# Replacements in a minibinder against an ArsR family regulator

The target is an ArsR family transcriptional regulator from Hyphomicrobiales.

Target sequence: MQQTKFFQCLSDETRLRALLLFEDERELCVCELSHALDQQQPKISRHMAAMREAGIVSSERKAQWVFYSLNKTMPVWQKEILVAAIRGNKDDPQTIKDKKRLANMTGRPERNAVA

Starting binder: QESLESLLEEAISRFKSFVEAEAKKKGKKGKKFLERVAEEIIPAIRSAAEKEGKDFLRAFLRALS

A model of the two together, with the target as the first chain:
Amino acid sequence: MQQTKFFQCLSDETRLRALLLFEDERELCVCELSHALDQQQPKISRHMAAMREAGIVSSERKAQWVFYSLNKTMPVWQKEILVAAIRGNKDDPQTIKDKKRLANMTGRPERNAVA
Amino acid sequence: QESLESLLEEAISRFKSFVEAEAKKKGKKGKKFLERVAEEIIPAIRSAAEKEGKDFLRAFLRALS
Repeated sequence: MQQTKFFQCLSDETRLRALLLFEDERELCVCELSHALDQQQPKISRHMAAMREAGIVSSERKAQWVFYSLNKTMPVWQKEILVAAIRGNKDDPQTIKDKKRLANMTGRPERNAVA
Repeated sequence: QESLESLLEEAISRFKSFVEAEAKKKGKKGKKFLERVAEEIIPAIRSAAEKEGKDFLRAFLRALS
């Protein structure tokens, strides 16, 4: 069931690190996530697809890019669990590194035409 | 008729069992990460049960089965 996949998604460190980036970012593409997490794009793409299938993120095509964002239609209890999972790691040194890499990234895809 | 408190204790117990099983699949860093996440989730289960009642707890338990 989709709820079983929800908890399985939250048990993976890379996926949770990706979710923590959405605290400061409304949406992110695979290239941005890949850069921030210092991971290869195919691996990040698979993680994001798994989270989309589980109903944790949604995606939107904007021009040539696919942007991911937190799923706004997630059941309230899932949102509360997700927030709790994020809270346990928000001050982790790894999270600080991930956010710093994203902040320093150049060449990020433009969003303003569709945002 | 199960009480809200009885369902809540079952939900927390089953969640802890899920965490224990997942933790066995991980190395030391991954286990510590999962345990930290679980410590934050348990209060959220209690809070959601207070807000949404038994229907939440039944949905939560189905998700862990």

All binding outcomes here are computed from predicted structures, and nothing is measured.

## 1. E22S + A59S

This candidate ranks worse than the starting binder, which remains the template, the best design so far. Binder E22, in helix 1, grazes target Q8 and S11, whereas serine reaches only S11. In helix 3, both alanine and serine at position 59 brush target W77. Binder R36 also loses its hydrogen bond to target N89. Neither replacement can be blamed alone.

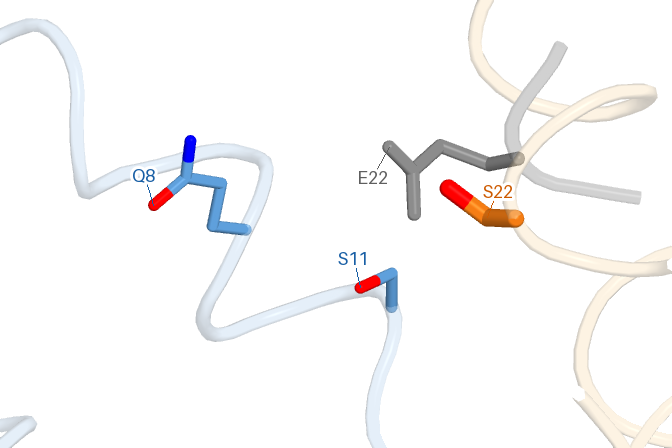
E22S beside target Q8 and S11, with the old side chain gray, the new one orange and target residues blue. Only one of the repeated predictions is pictured each time, with dashes for its possible hydrogen bonds; the description keeps to bonds found in a majority of the models.

## 2. I41L

Computed binding goes down with I41L. Binder I41, in helix 2, rests against target I81, but with leucine the complex cannot be modelled reliably. The two side chains are equally large and hydrophobic, so the position of the branch may matter.

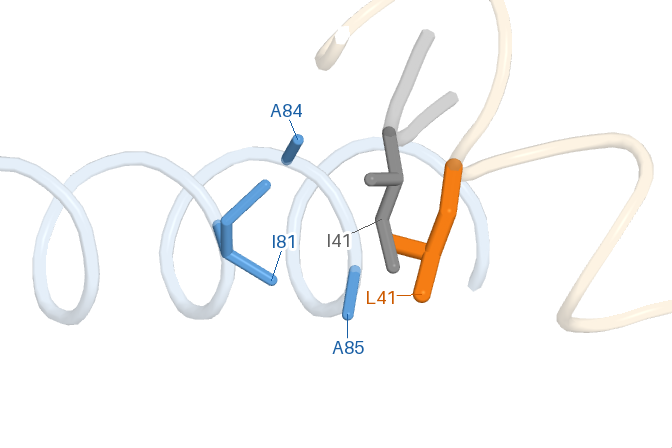
I41L with target I81, A84 and A85.

## 3. A59V

A59V gives a lower predicted affinity. Valine retains the alanine's faint contact with target W77 and adds another with target Q3. These contacts do not explain the loss, although valine is generally less suited to a helix.

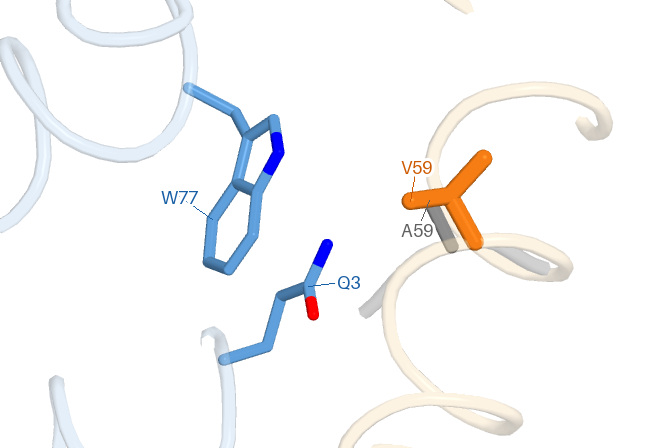
A59V near target Q3 and W77.

## 4. K29R + F33M

Predicted binding is improved, and this candidate becomes the template. Both positions lie in binder helix 2. K29 only skims target E13, while arginine lies against E13 and Q94 and forms a salt bridge with target D92. Methionine keeps the phenylalanine's contacts with target E13, L16 and N89, gives up D12, and adds a backbone hydrogen bond to N89. Binder E22 also gains a hydrogen bond to target S11.

Arginine's reach and methionine's flexibility may both suit this partly acidic surface, but their contributions cannot be separated.

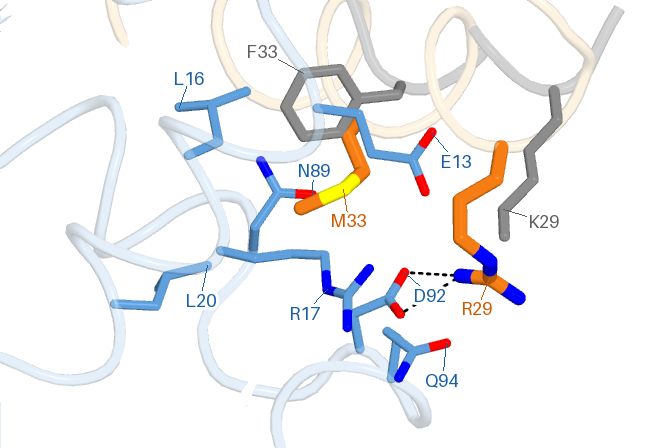
K29R and F33M among target E13, L16, R17, L20, N89, D92 and Q94.

## 5. R29N + A59H

The candidate ranks far worse. Short, neutral asparagine holds none of the arginine's contacts with target E13, D92 and Q94. Binder A59 sits against target W77 in the template, but histidine only grazes the ring, and binder A63 loses contact with it too. Both patches weaken, so either replacement could be responsible.

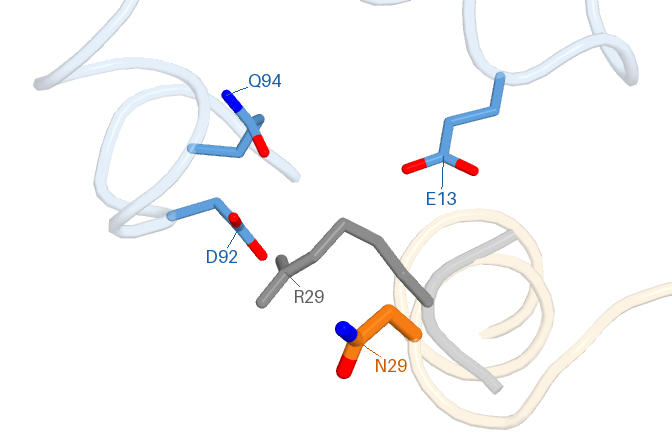
R29N with target E13, D92 and Q94.

## 6. M33V + F60G

Computed binding goes down sharply, and no dependable arrangement of the complex emerges. In the template, binder M33 touches target E13, L16 and N89, while F60 in helix 3 meets target F7 and W77. Valine shortens one side chain and glycine removes the other, probably depleting two hydrophobic contacts at once.

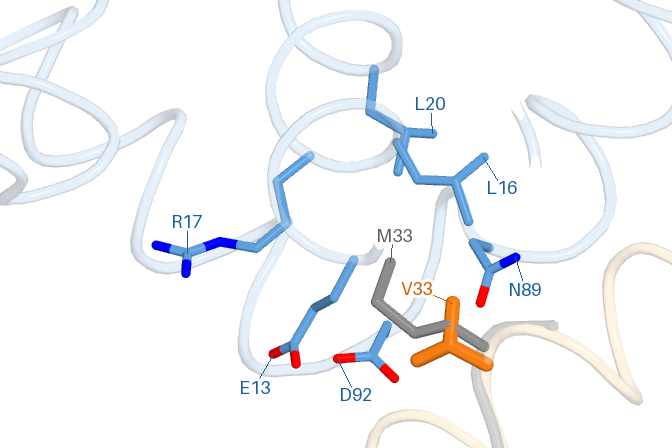
M33V laid onto the earlier design's pose, with target E13, L16, R17, L20, N89 and D92.

## 7. A63G

Predicted affinity is much lower with A63G. The binder's alanine, near the end of helix 3, nestles against target Q3, F7 and W77. Glycine keeps only glancing contacts with target Q3 and T4. The methyl group appears to fill a space beside the aromatic rings, and it may also steady the helix.

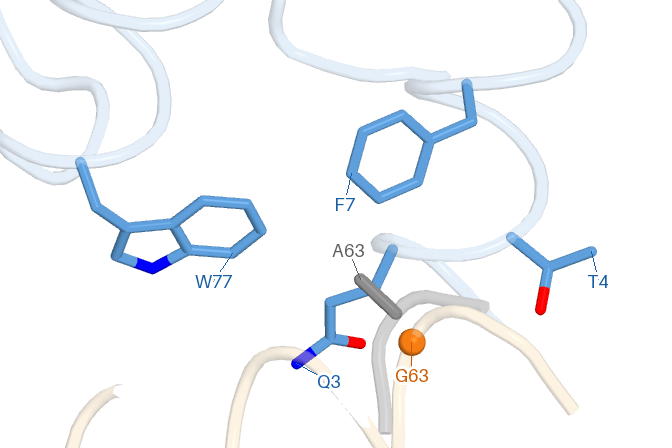
A63G with target Q3, T4, F7 and W77.

## 8. K26L + S65Q

This pair ranks better and is carried into the template. In the loop after binder helix 1, K26 makes a hydrogen bond to the backbone of target S11, and leucine substitutes a nonpolar contact with that residue. At the binder's C-terminus, a backbone hydrogen bond from S65 to target T4 gives way to a light touch from glutamine. Binder E22 loses its bond to S11 as well.

Predicted binding thus rises despite lost hydrogen bonds. Leucine covering S11 is a plausible reason, but it is not tested alone.

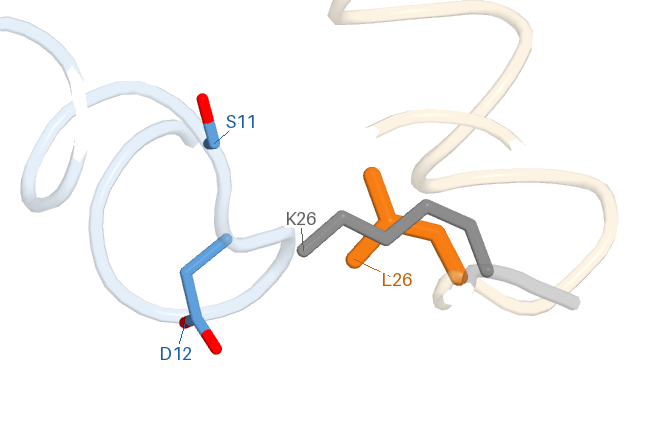
K26L beside target S11 and D12.

## 9. L34M + E40Q

Predicted binding is greatly reduced by these two replacements in helix 2. Methionine touches target S11 just as leucine does. Glutamine keeps the glutamate's contacts with target A84 and G88, but trades a salt bridge with target R87 for a neutral hydrogen bond. The missing charge is the more visible explanation, though methionine may contribute.

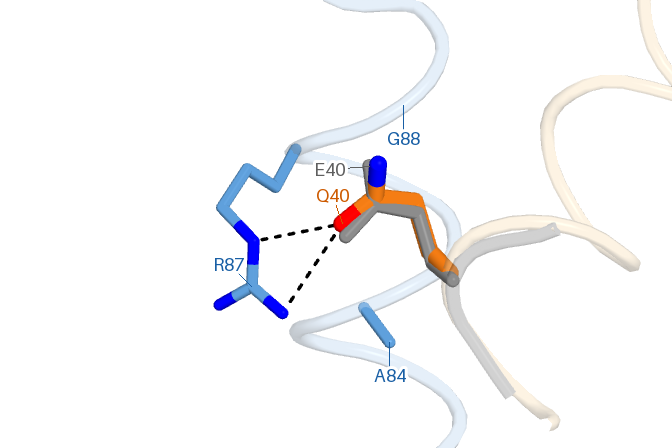
E40Q with target A84, R87 and G88.

## 10. A63G

On the current template, A63G again ranks far worse. Alanine contacts target F7 and W77, whereas glycine merely skirts Q3, T4 and F7. The same result in two backgrounds strengthens the case for this methyl group.

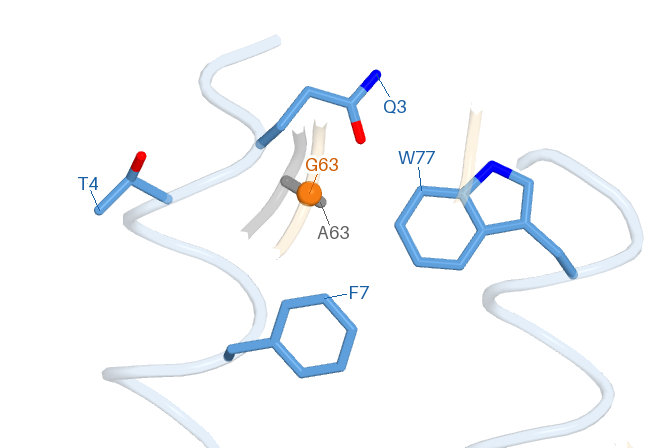
A63G near target Q3, T4, F7 and W77.

## 11. L34F

With L34F, computed binding goes down. Phenylalanine keeps the leucine's contact with target S11 and extends to target L10, while binder E22 regains a hydrogen bond to S11. However, binder E40 no longer lies closely against target R87. The larger ring may shift helix 2 enough to outweigh the added contacts.

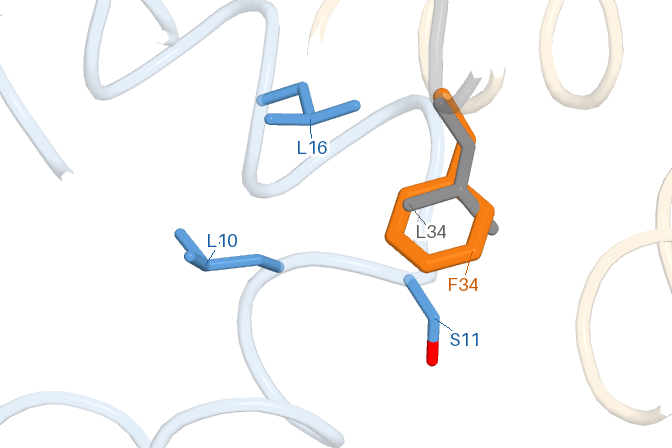
L34F with target L10, S11 and L16.

## 12. R36S

Predicted binding is essentially unchanged, and the template keeps its arginine. Binder R36, in helix 2, lies along target G88 and N89, hydrogen-bonds to N89 and forms a salt bridge with target D92. Serine retains only the hydrogen bond. Binder R29 also loses its bridge to D92 and M33 parts from N89, while binder A44 gains contact with target I81. Charge pairing with D92 seems dispensable here, or its loss is offset.

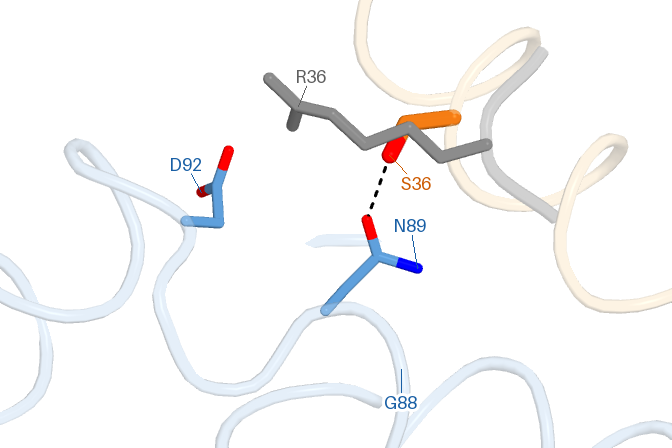
R36S beside target G88, N89 and D92.

## 13. E22R + R29Q

This candidate has a much lower predicted affinity. Arginine at binder position 22 hydrogen-bonds to target S11, in place of the glutamate's bond to target Q8. In this template R29 forms salt bridges with target E13 and D92. Glutamine still touches E13 and hydrogen-bonds to D92, but loses both bridges and the contact with target Q94. Neutralizing position 29 may be costly, although the charge reversal at 22 confounds the comparison.

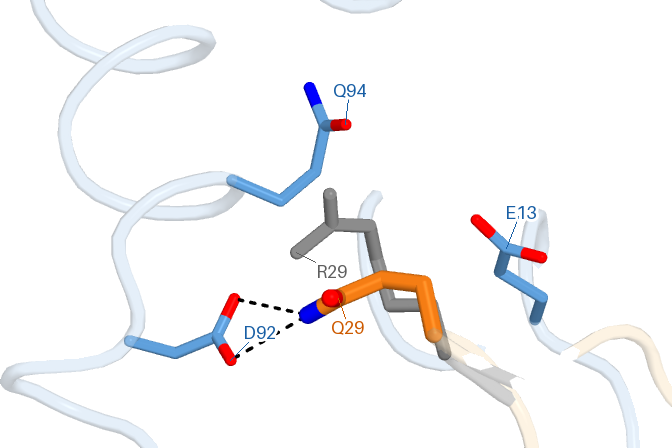
R29Q with target E13, D92 and Q94.

## 14. R29K + V37H

The pair ranks far worse. Lysine touches target E13 and hydrogen-bonds to Q94, but makes neither of the arginine's salt bridges despite its positive charge. Histidine, in binder helix 2, keeps the valine's contacts with target L16 and A85 and bonds to the backbone of target L10. Binder F18 loses target Q8, and R36 its bond to target N89. A bulky polar ring may fit poorly here, but lysine could equally explain the decline.

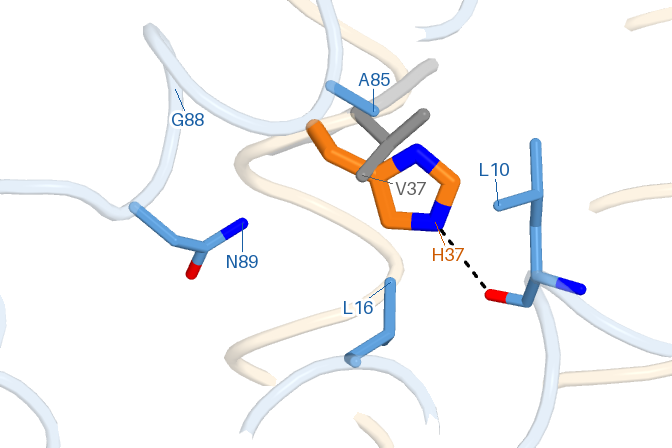
V37H among target L10, L16, A85, G88 and N89.

## 15. L64T

Computed binding goes down steeply with L64T. Both leucine and threonine touch target F7 from the end of binder helix 3, so the contact persists while its chemistry changes. Smaller, polar threonine probably covers the ring less well. Binder E40 also loses its close fit against target R87.

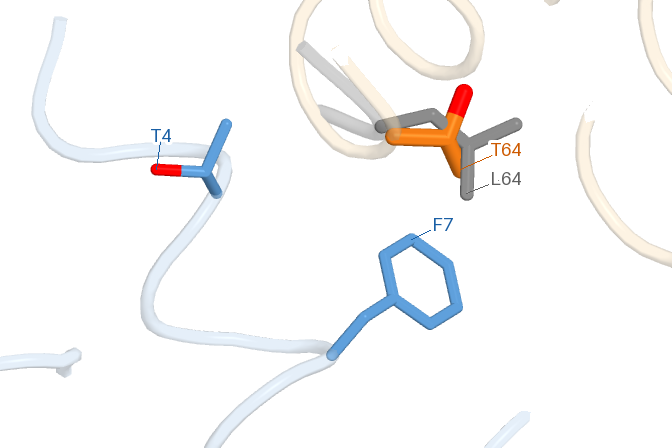
L64T beside target T4 and F7.

## 16. V37A

Predicted affinity is higher, and V37A joins the template. Valine touches target L16 and A85, alanine only A85. Binder K51 gains a salt bridge with target E80, while R36 loses its hydrogen bond to target N89. The smaller, helix-favoring residue may let helix 2 settle more comfortably against the target, a reading consistent with the poor result of the histidine candidate.

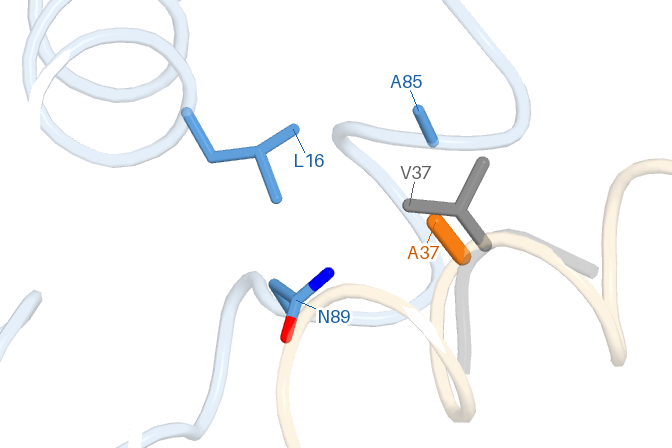
V37A with target L16, A85 and N89.

## 17. E22N + G30Y

Predicted binding is strongly reduced. Asparagine exchanges the glutamate's hydrogen bond to target Q8 for one to S11. In binder helix 2, G30 scarcely reaches target E13, whereas tyrosine spreads across target S11, D12, E13 and L16 and bonds to the L10 backbone. Meanwhile binder L26 and L34 lose S11, and R29 loses close contact with E13. The ring appears to displace its neighbors, though its effect is not isolated.

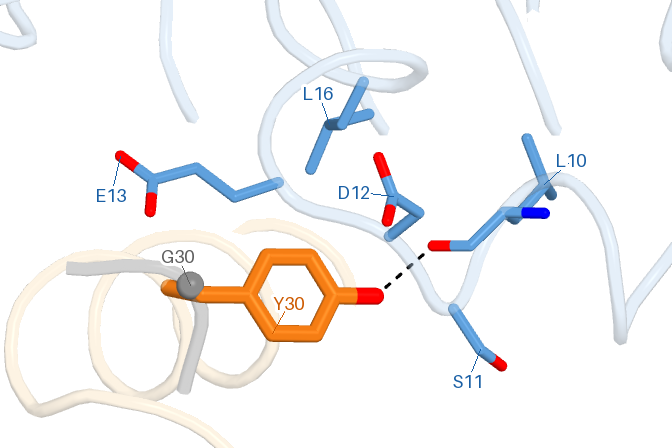
G30Y with target L10, S11, D12, E13 and L16.

## 18. F18L + L26K

This candidate ranks far worse. F18, in binder helix 1, contacts target F7 and Q8, but leucine reaches only F7. Restoring lysine at 26 brings back its hydrogen bond to the backbone of target S11. Binder E22 switches its bond from Q8 to S11, and A59 loses target W77. Reduced hydrophobic cover at either replaced position could account for the result.

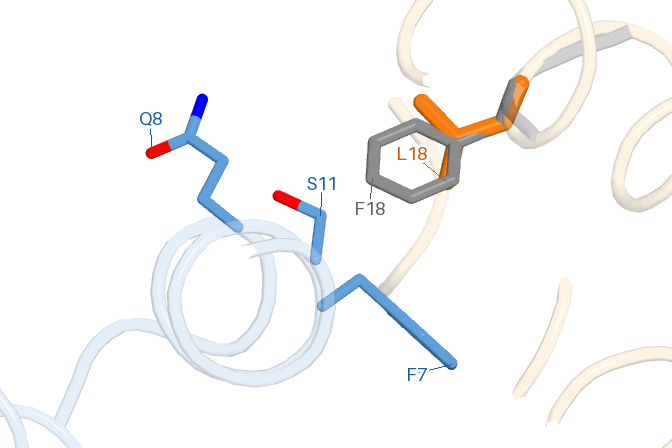
F18L beside target F7, Q8 and S11.

## The best design and what the target favors

Candidate 16 is the best overall, carrying K26L + K29R + F33M + V37A + S65Q. It ranks far better than the starting binder, and its interface is predicted with confidence.

Final binder: QESLESLLEEAISRFKSFVEAEAKKLGKRGKKMLERAAEEIIPAIRSAAEKEGKDFLRAFLRALQ

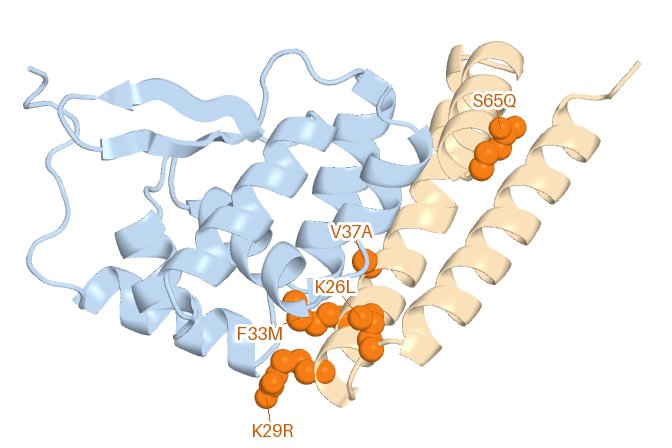
The final complex, with the target pale blue, the binder pale orange and side chains that differ from the start as orange spheres.

The predictions favor hydrophobic cover for target F7, W77 and I81, supplied by binder F15, F18, I41, F56, A59, F60, A63 and L64. Single replacements support isoleucine at 41, alanine at 59 and 63, and leucine at 64. Along helix 2, they support leucine at 34 against target S11 and a small alanine at 37 against target A85.

Evidence from paired replacements is less certain. It favors binder L26 beside target S11, M33 against target L16 and N89, and E22 near target Q8. It also favors two charged partners, binder R29 for target E13 and binder E40 for target R87. Position 36, in contrast, accepts serine in place of arginine.

The changes to avoid, by these predictions, are trimming the side chains around target F7 and W77, neutralizing binder position 29 or 40, and placing bulky rings at 30, 34 or 37. Such rings add contacts, yet every candidate carrying one has lower computed binding.